# Side-chain substitutions in a minibinder against mannose-6-phosphate isomerase

The target was bacterial mannose-6-phosphate isomerase.

Target sequence: MTHPINIDEKFSKFSEHWRPKIVAQLNGQDFKLAKIKGEYPFHAHQGEDEMFFCWKGEFILDFEAGESVPVKAGECIVVPKGIRHRPRADEECHIFLIEPQGVKNNGDAVVDAVYDAPMGEWV

Starting binder sequence: DREARIRRLRKKIPSIRESIAQALAKMAGSPGGKPSKSDKSYLAMLIDMLIDLIERLAEVLAQ

Folding the sequences together gives this model.
Amino acid sequence: MTHPINIDEKFSKFSEHWRPKIVAQLNGQDFKLAKIKGEYPFHAHQGEDEMFFCWKGEFILDFEAGESVPVKAGECIVVPKGIRHRPRADEECHIFLIEPQGVKNNGDAVVDAVYDAPMGEWV
Amino acid sequence: DREARIRRLRKKIPSIRESIAQALAKMAGSPGGKPSKSDKSYLAMLIDMLIDLIERLAEVLAQ
């Protein structure tokens, strides 16, 4: 009927950075995996909170107010709606993103973008 | 200081360039030579990320 999802197995199936993949959906939320390395632009999601959960490695979450918060494996942080933040990682980090279905990854980050960031992709 | 900022920004460029190259290679191998809308959107996002880094670097160099 219902089967467990092996997170490391799912991570082994893609190599793209900054391209989240849905592995499950629950109560209108997407459970996404992402690999991150380098620095994403500052962005905010005006309509929804977002959880970052660090699965493997570590990353830093910069806030425009000036603080920077390291997030290590086994830790999570919720970024409230409207709060501009910038994730960055010196080495490849594996994370969960938990957020409502239909949310764009780049939020308000790219004012002049011709294309939206990919969304709704499964692994 | 200025030189440290330049080094930090330049250090971020190789990974995004590798991601762009990987995205282009995937699109080149698309069935019928037609990349998916999702792959095109991903490439566009990566290019915007690279442009942002270059603009920030140019601002530091102009100081």

Every structure and outcome here was predicted by computer, and none was measured in an assay.

## 1. Lys12→Met, Ser19→Asp, Ser41→Gln

On the binder's first helix, Lys12 formed a salt bridge with target Glu39, and Ser19 grazed target His17. On its second, Ser41 hydrogen-bonded to the backbone of target Asp116.

The prediction for this mutant was enhanced binding, and it became the incumbent, the design to beat. Met12 lay against target Gly38 and Glu39, Asp19 hydrogen-bonded to target His17, and Gln41 rested on target Pro118. The new bond and packing may have outweighed the lost contacts, though no substitution could be credited alone.

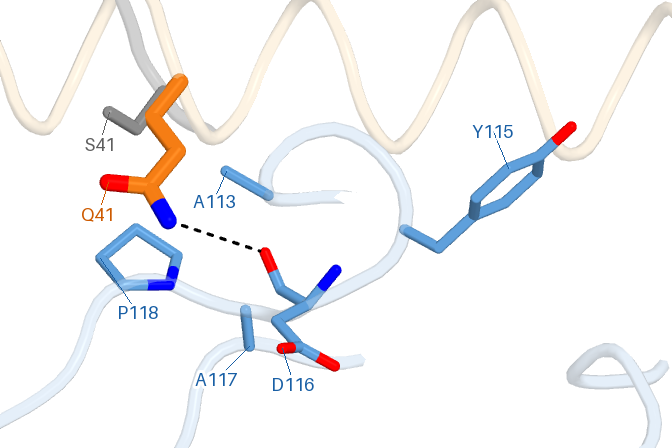
Ser41→Gln near target Asp116 and Pro118, with the old side chain gray, the new one orange and target residues blue. In every panel, a dashed line is a polar contact in that particular model; only those that persist from model to model count as bonds in the text.

## 2. Arg8→Lys, Met45→Val, Met49→His

Binder Arg8 paired with target Glu39. On the second helix, Met45 touched target Trp18, Tyr115 and Ala117, while Met49 touched target Trp18, Tyr40 and Pro41.

After these substitutions, the binder was predicted to hold the target more loosely than the incumbent did. Lys8 lacked the salt bridge, and Val45 reached only target Ala117. His49 kept its neighbors and added a hydrogen bond, but a shorter side chain and a more polar one probably covered this aromatic patch less well.

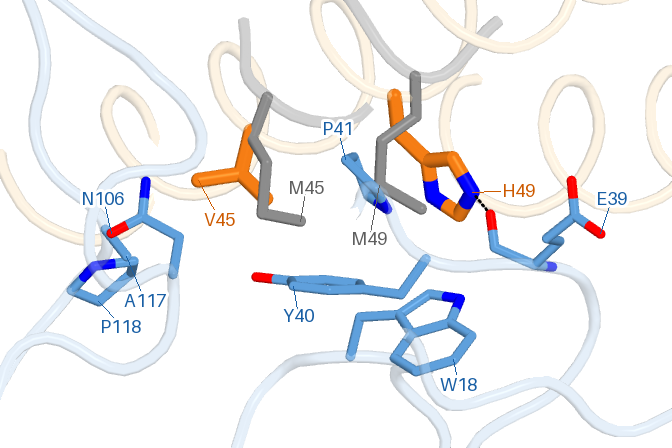
Met49→His and Met45→Val with target Trp18, Tyr40, Pro41 and Ala117.

## 3. Leu24→Glu, Asp48→Met, Arg56→Lys

Binder Leu24 had no stable partner on the target, and Asp48 lay against target Tyr115. Arg56 paired with target Glu39 but sat near the similarly charged target Arg86.

Versus the incumbent, this mutant was predicted to bind better, and all three substitutions were carried forward. Met48 covered target Val114 and Tyr115, while Glu24 and Lys56 made no lasting contact. Methionine plausibly suited those hydrophobic side chains better than a carboxylate had, although its contribution was not isolated.

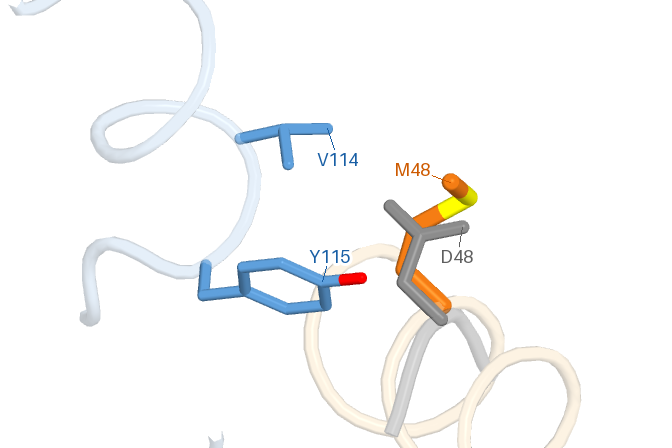
Asp48→Met beside target Val114 and Tyr115.

## 4. Arg8→Lys, Asp39→Ile, Asp52→His

Binder Arg8 sat near target Arg88, Asp39 formed a salt bridge with target Arg19, and Asp52 touched target Tyr115.

Once these substitutions were in place, the modelled binder bound far more loosely. Lys8 remained near the same positive charge, Ile39 only brushed target Arg19, and His52 met target Pro41. Depriving target Arg19 of its acidic partner was a likely cost.

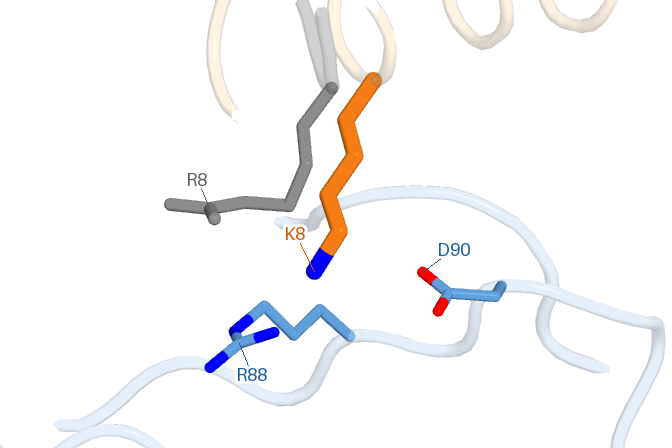
Arg8→Lys near target Arg88 and Asp90.

## 5. Gln41→Trp, Tyr42→Asp, Met45→Leu

Binder Gln41 touched target Pro118, and Met45 spanned target Trp18 and Tyr115 through Ala117. Tyr42 lay against target Glu16, Arg19 and Pro118 and hydrogen-bonded to the His17 backbone.

Following these substitutions, the binder was predicted to bind far more weakly. It could not be placed reliably on the target, so its contacts were unknown. Removing the well-connected tyrosine ring was one possible cause, and crowding by tryptophan another.

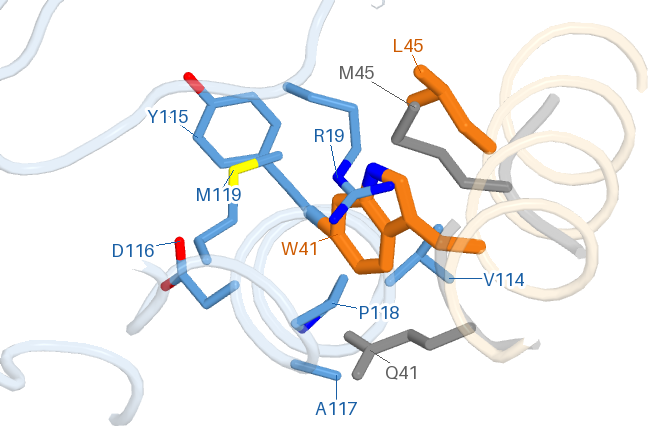
Met45→Leu and Gln41→Trp with target Arg19 and Val114 through Met119.

## 6. Arg5→Thr, Asp39→Gly, Asp52→Ile

Binder Arg5 and Asp39 formed salt bridges with target Glu39 and Arg19, respectively, and Asp52 rested on target Tyr115.

As a result of these substitutions, predicted affinity fell sharply. Both bridges disappeared, and Ile52 touched target Pro41. Binder Arg8 took over the pairing with target Glu39, so the unreplaced bridge to target Arg19 seemed the more serious loss.

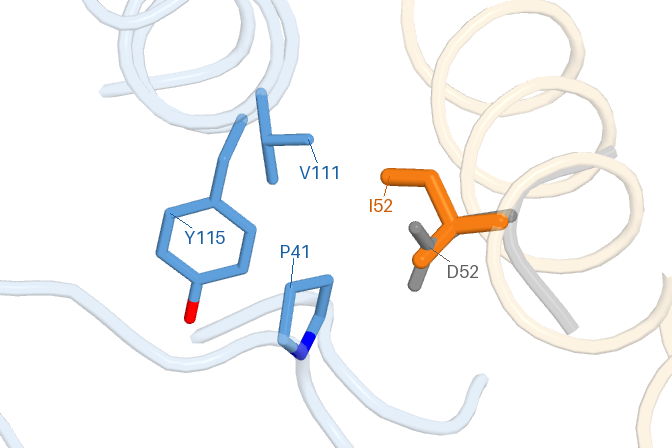
Asp52→Ile with target Pro41, Val111 and Tyr115.

## 7. Arg5→Lys, Met12→Ile, Ile54→Glu

Binder Arg5 paired with target Glu39, Met12 lay against target Gly38 and Glu39, and Ile54 made no persistent contact.

The predicted call was essentially no change in binding, so the incumbent stayed. Ile12 kept the same neighbors, Lys5 and Glu54 had no steady partners, and binder Arg8 again picked up target Glu39. That substitute bridge may have made Arg5 dispensable.

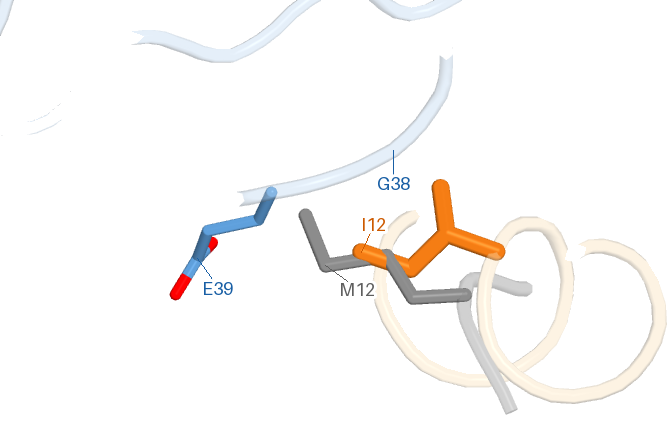
Met12→Ile beside target Gly38 and Glu39.

## 8. Ser15→Tyr, Arg17→Gln, Lys56→Arg

Binder Ser15 just reached target Lys37, while Arg17 and Lys56 had no regular contact with the target.

After these substitutions, the binder was expected to hold on about as tightly as the incumbent, which was retained. Tyr15 lay along target Lys37 and hydrogen-bonded to the backbone of target Asp90. Arg56 paired with target Glu39 as binder Arg5 let go, so gains and losses may have cancelled.

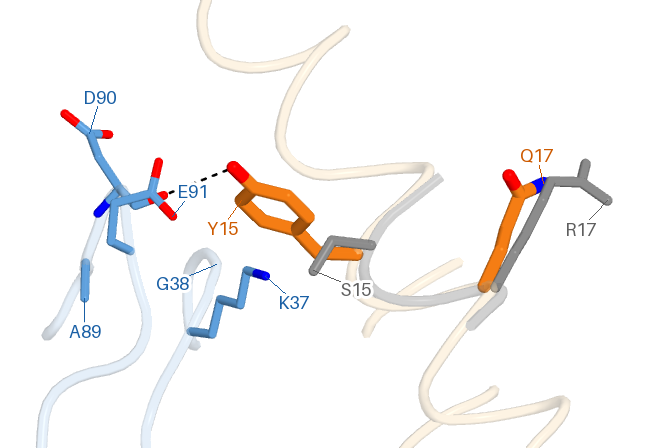
Ser15→Tyr and Arg17→Gln with target Lys37 and Asp90.

## 9. Met12→Ser, Gln41→Asp, Met45→Phe

Binder Met12 touched target Gly38 and Glu39, Gln41 touched target Pro118, and Met45 reached target Trp18 and Tyr115 through Ala117.

Versus the incumbent, this mutant was computed to bind about equally well and was not kept. Ser12 hydrogen-bonded to the backbone of target Glu39, Asp41 made little contact, and Phe45 settled against target Tyr40 and Pro118. A large hydrophobic residue at position 45 could apparently find alternative packing.

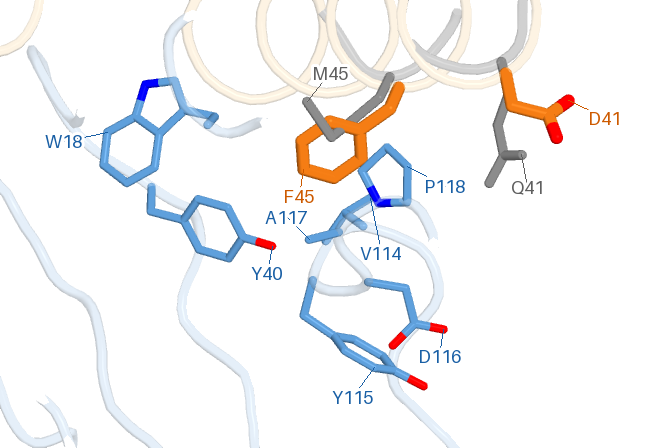
Met45→Phe and Gln41→Asp with target Trp18, Tyr40 and Pro118.

## 10. Asp19→Ser, Asp39→Arg, Met48→Arg

Binder Asp19 hydrogen-bonded to target His17, Asp39 paired with target Arg19, and Met48 covered target Val114 and Tyr115.

Following these substitutions, the modelled binder bound much more weakly. Arg48 preserved the packing and gained a salt bridge to target Asp112, but Ser19 and Arg39 scarcely reached the former partners. The new bridge probably could not repay a lost hydrogen bond and a charge reversal beside target Arg19.

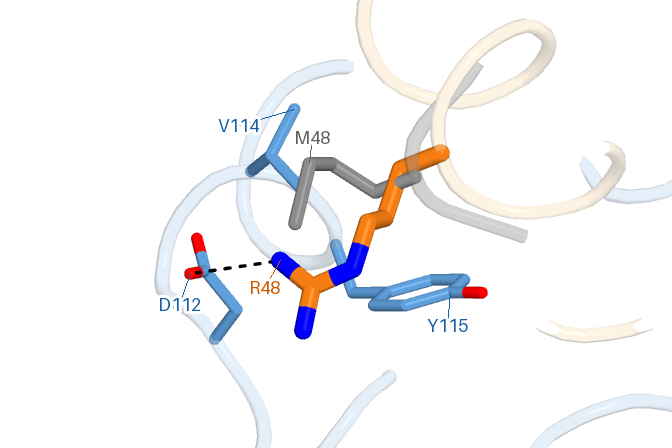
Met48→Arg with target Asp112, Val114 and Tyr115.

## 11. Asp19→Met, Asp39→Gly, Gln41→Phe

Binder Asp19 and Asp39 made polar contacts with target His17 and Arg19, respectively, and Gln41 leaned on target Pro118.

As a result of these substitutions, computed affinity dropped steeply. No trustworthy bound arrangement emerged, leaving no contacts to inspect. Removing both acidic partners of the same target loop was a plausible explanation.

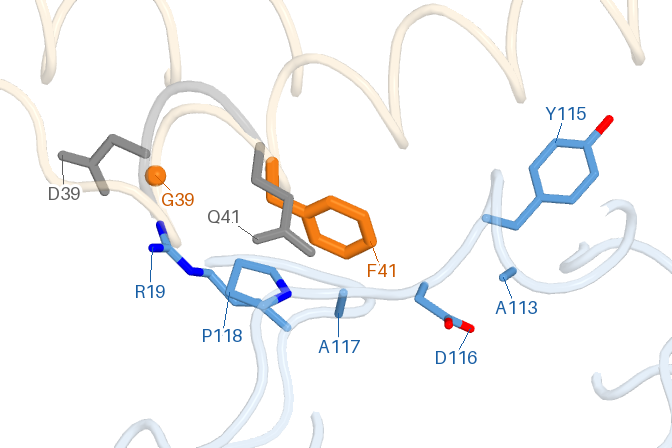
Gln41→Phe and Asp39→Gly, overlaid on the incumbent's pose, with target Arg19 and Pro118.

## 12. Arg8→Pro, Tyr42→Phe, Asp52→Met

Binder Arg8 lay near target Arg88, and Asp52 touched target Tyr115. Tyr42 combined ring packing with a hydrogen bond to the backbone of target His17.

The prediction here was reduced binding. Phe42 still touched target Glu16 and Arg19 but lost target Pro118 and the hydrogen bond. Met52 met target Pro41, Pro8 made no stable contact, and binder Arg5 lost its salt bridge. The missing hydroxyl may have mattered, as may a proline disturbing the first helix.

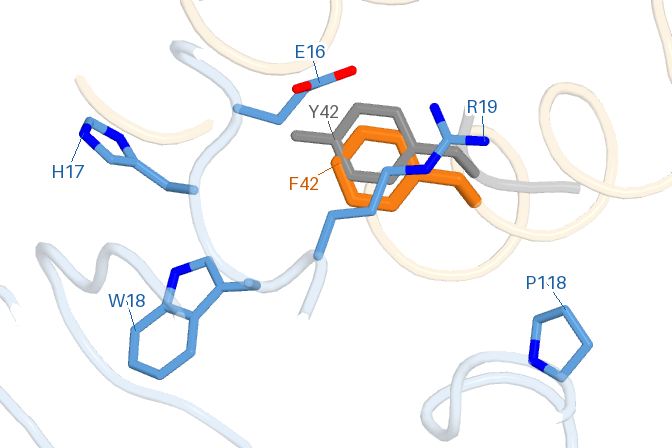
Tyr42→Phe with target Glu16, His17, Arg19 and Pro118.

## 13. Arg5→Gln, Ser38→Tyr, Met49→Ser

Binder Arg5 paired with target Glu39, and Ser38 hydrogen-bonded to target Arg19 and Glu121. Met49 nestled among target Trp18, Tyr40, Pro41 and Tyr115.

After these substitutions, the binder was predicted to hold on far more loosely than the incumbent. Tyr38 exchanged the serine's hydrogen bonds for one to the backbone of target Gly120, Ser49 hardly reached the aromatic patch, and Gln5 had no partner. Both the disrupted polar network and the lost hydrophobic packing probably contributed.

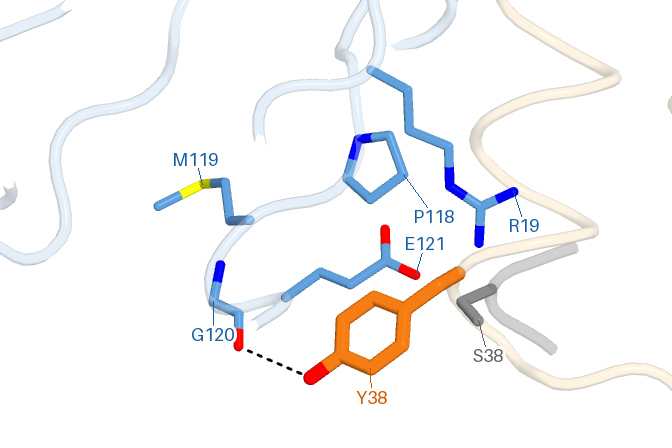
Ser38→Tyr with target Arg19, Gly120 and Glu121.

## 14. Gln22→Tyr, Tyr42→Gln, Leu46→Val

Binder Gln22 hydrogen-bonded to target Ser15, Tyr42 lay against target Glu16, Arg19 and Pro118, and Leu46 grazed target His17.

Versus the incumbent, this mutant was predicted to bind much worse. Tyr22 rested on target Ser15 and Glu16 without the hydrogen bond, and Val46 lost contact. Gln42 retained the tyrosine's bond to the backbone of target His17 but packed only against target Arg19, suggesting that this bond could not stand in for the ring.

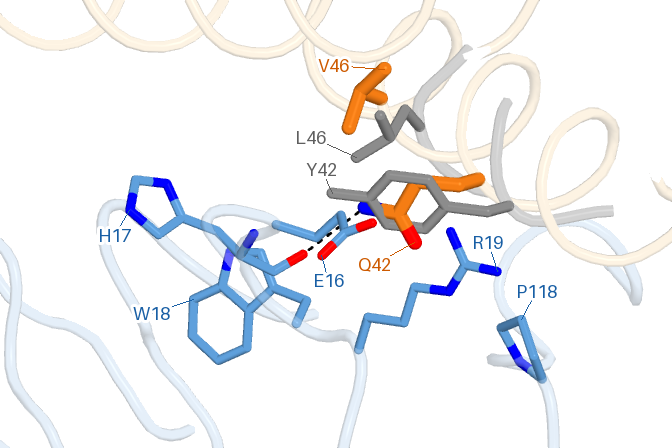
Tyr42→Gln and Leu46→Val with target Glu16 through Arg19 and Pro118.

## 15. Asp39→Glu, Tyr42→His, Asp52→Val

Binder Asp39 paired with target Arg19, Tyr42 engaged the same loop and target Pro118, and Asp52 touched target Tyr115.

Once these substitutions were made, the binder was expected to bind far more loosely. His42 kept the loop contacts but missed target Pro118, and Val52 only skimmed target Tyr115. The binder's new Glu39 formed no salt bridge despite its charge, which suggested that side-chain length mattered there too.

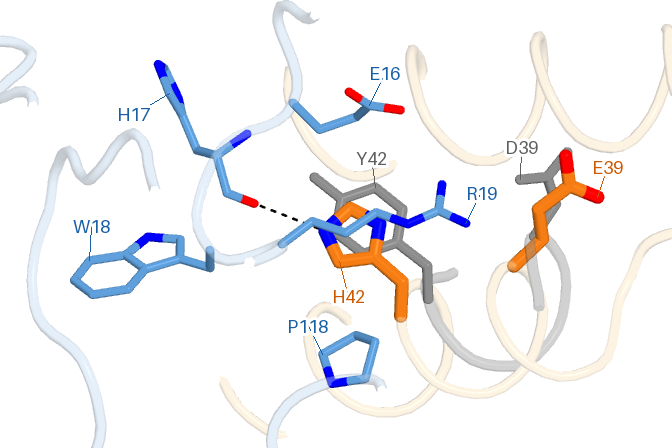
Tyr42→His and Asp39→Glu with target His17, Arg19 and Pro118.

## 16. Arg5→Lys, Lys26→Asn, Asp52→Tyr

Binder Arg5 and Lys26 paired with target Glu39 and Glu16, respectively, though each also sat near a target arginine. Asp52 touched target Tyr115.

Following these substitutions, the modelled binder bound about as strongly as before, and the incumbent stood. Lys5 and Asn26 made no lasting contacts, while Tyr52 hydrogen-bonded to target Glu39 and Arg86 and touched target Pro41. These contacts, with less charge repulsion, may have offset the lost bridges.

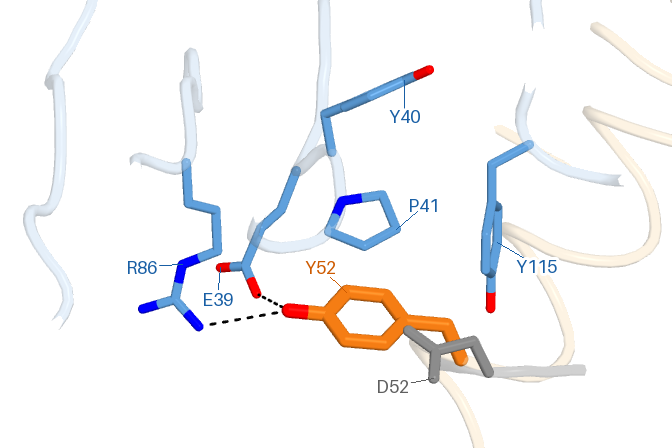
Asp52→Tyr with target Glu39, Pro41 and Arg86.

## 17. Arg5→Lys, Gln41→Asn, Leu46→Phe

Binder Arg5 paired with target Glu39, Gln41 rested on target Pro118, and Leu46 lightly touched target His17.

As a result of these substitutions, predicted affinity decreased greatly. Phe46 reached target Trp18, Asn41 made only glancing contacts, and binder Arg8 took over the salt bridge. Binder Ser38 lost its bond to target Glu121, and Tyr42 left target Pro118, so the added bulk or shortened amide may have shifted the second helix.

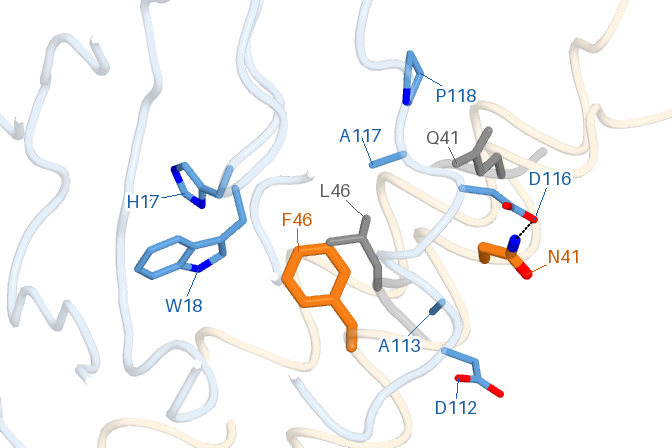
Gln41→Asn and Leu46→Phe with target His17, Trp18, Asp116 and Pro118.

## 18. Met45→Ile, Leu46→Glu, Asp52→Gln

Binder Met45 spanned target Trp18 and Tyr115 through Ala117, Leu46 brushed target His17, and Asp52 touched target Tyr115.

The predicted call was greatly reduced binding. Ile45 lost the methionine's packing, Glu46 merely grazed target His17 and Trp18, and Gln52 met target Pro41. Branching near the backbone at position 45, as with valine earlier, and a charge beside the aromatic patch were both plausible liabilities.

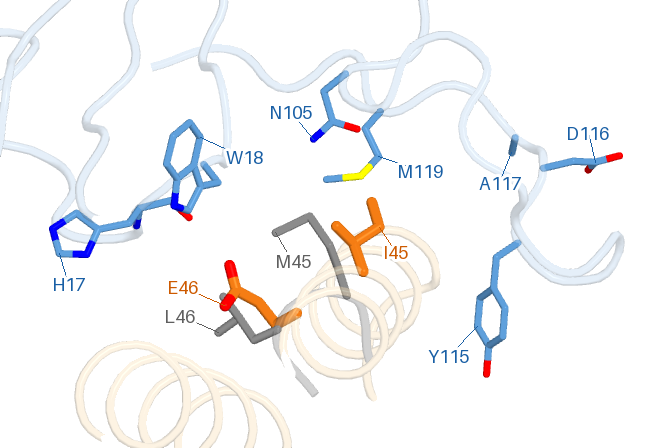
Met45→Ile and Leu46→Glu with target His17, Trp18, Tyr115 and Met119.

## The resulting design and what the target favors

The best design overall was mutant 3, which carried Lys12→Met, Ser19→Asp, Leu24→Glu, Ser41→Gln, Asp48→Met and Arg56→Lys. It was predicted to bind better than the starting design, with a confidently modelled interface.

Final binder sequence: DREARIRRLRKMIPSIREDIAQAEAKMAGSPGGKPSKSDKQYLAMLIMMLIDLIEKLAEVLAQ

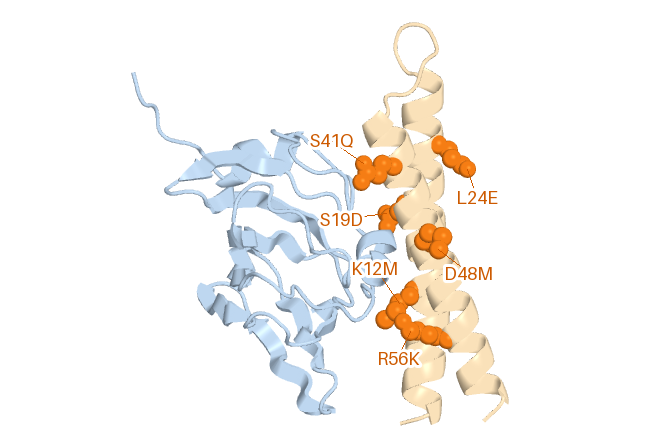
The final complex, with the target pale blue, the binder pale orange and side chains that differ from the start as orange spheres.

Because substitutions always came in groups, the preferences of single positions remained inferences. The predictions favored a second helix that presented Ser38, Asp39 and Tyr42 around target Arg19: a small hydrogen-bonding residue, a short acid and a hydroxyl-bearing aromatic ring. Every mutant that replaced one of these fared worse.

They also favored long hydrophobic side chains at binder positions 45, 48 and 49, over target Trp18, Tyr40, Pro41, Val114 and Tyr115. Methionine suited all three, and phenylalanine was tolerated at 45. Binder Asp19 and Leu46 appeared worth keeping, although the leucine's slight contact did not explain why. Binder positions 5, 12, 15, 26 and 56 were more forgiving, and at 52 only tyrosine appeared in a mutant that matched the incumbent.

On the binder, the predictions argued against removing, reversing or lengthening the acid at 39, replacing the tyrosine at 42, adding bulk at 38, using valine or isoleucine at 45, and placing polar residues at 49.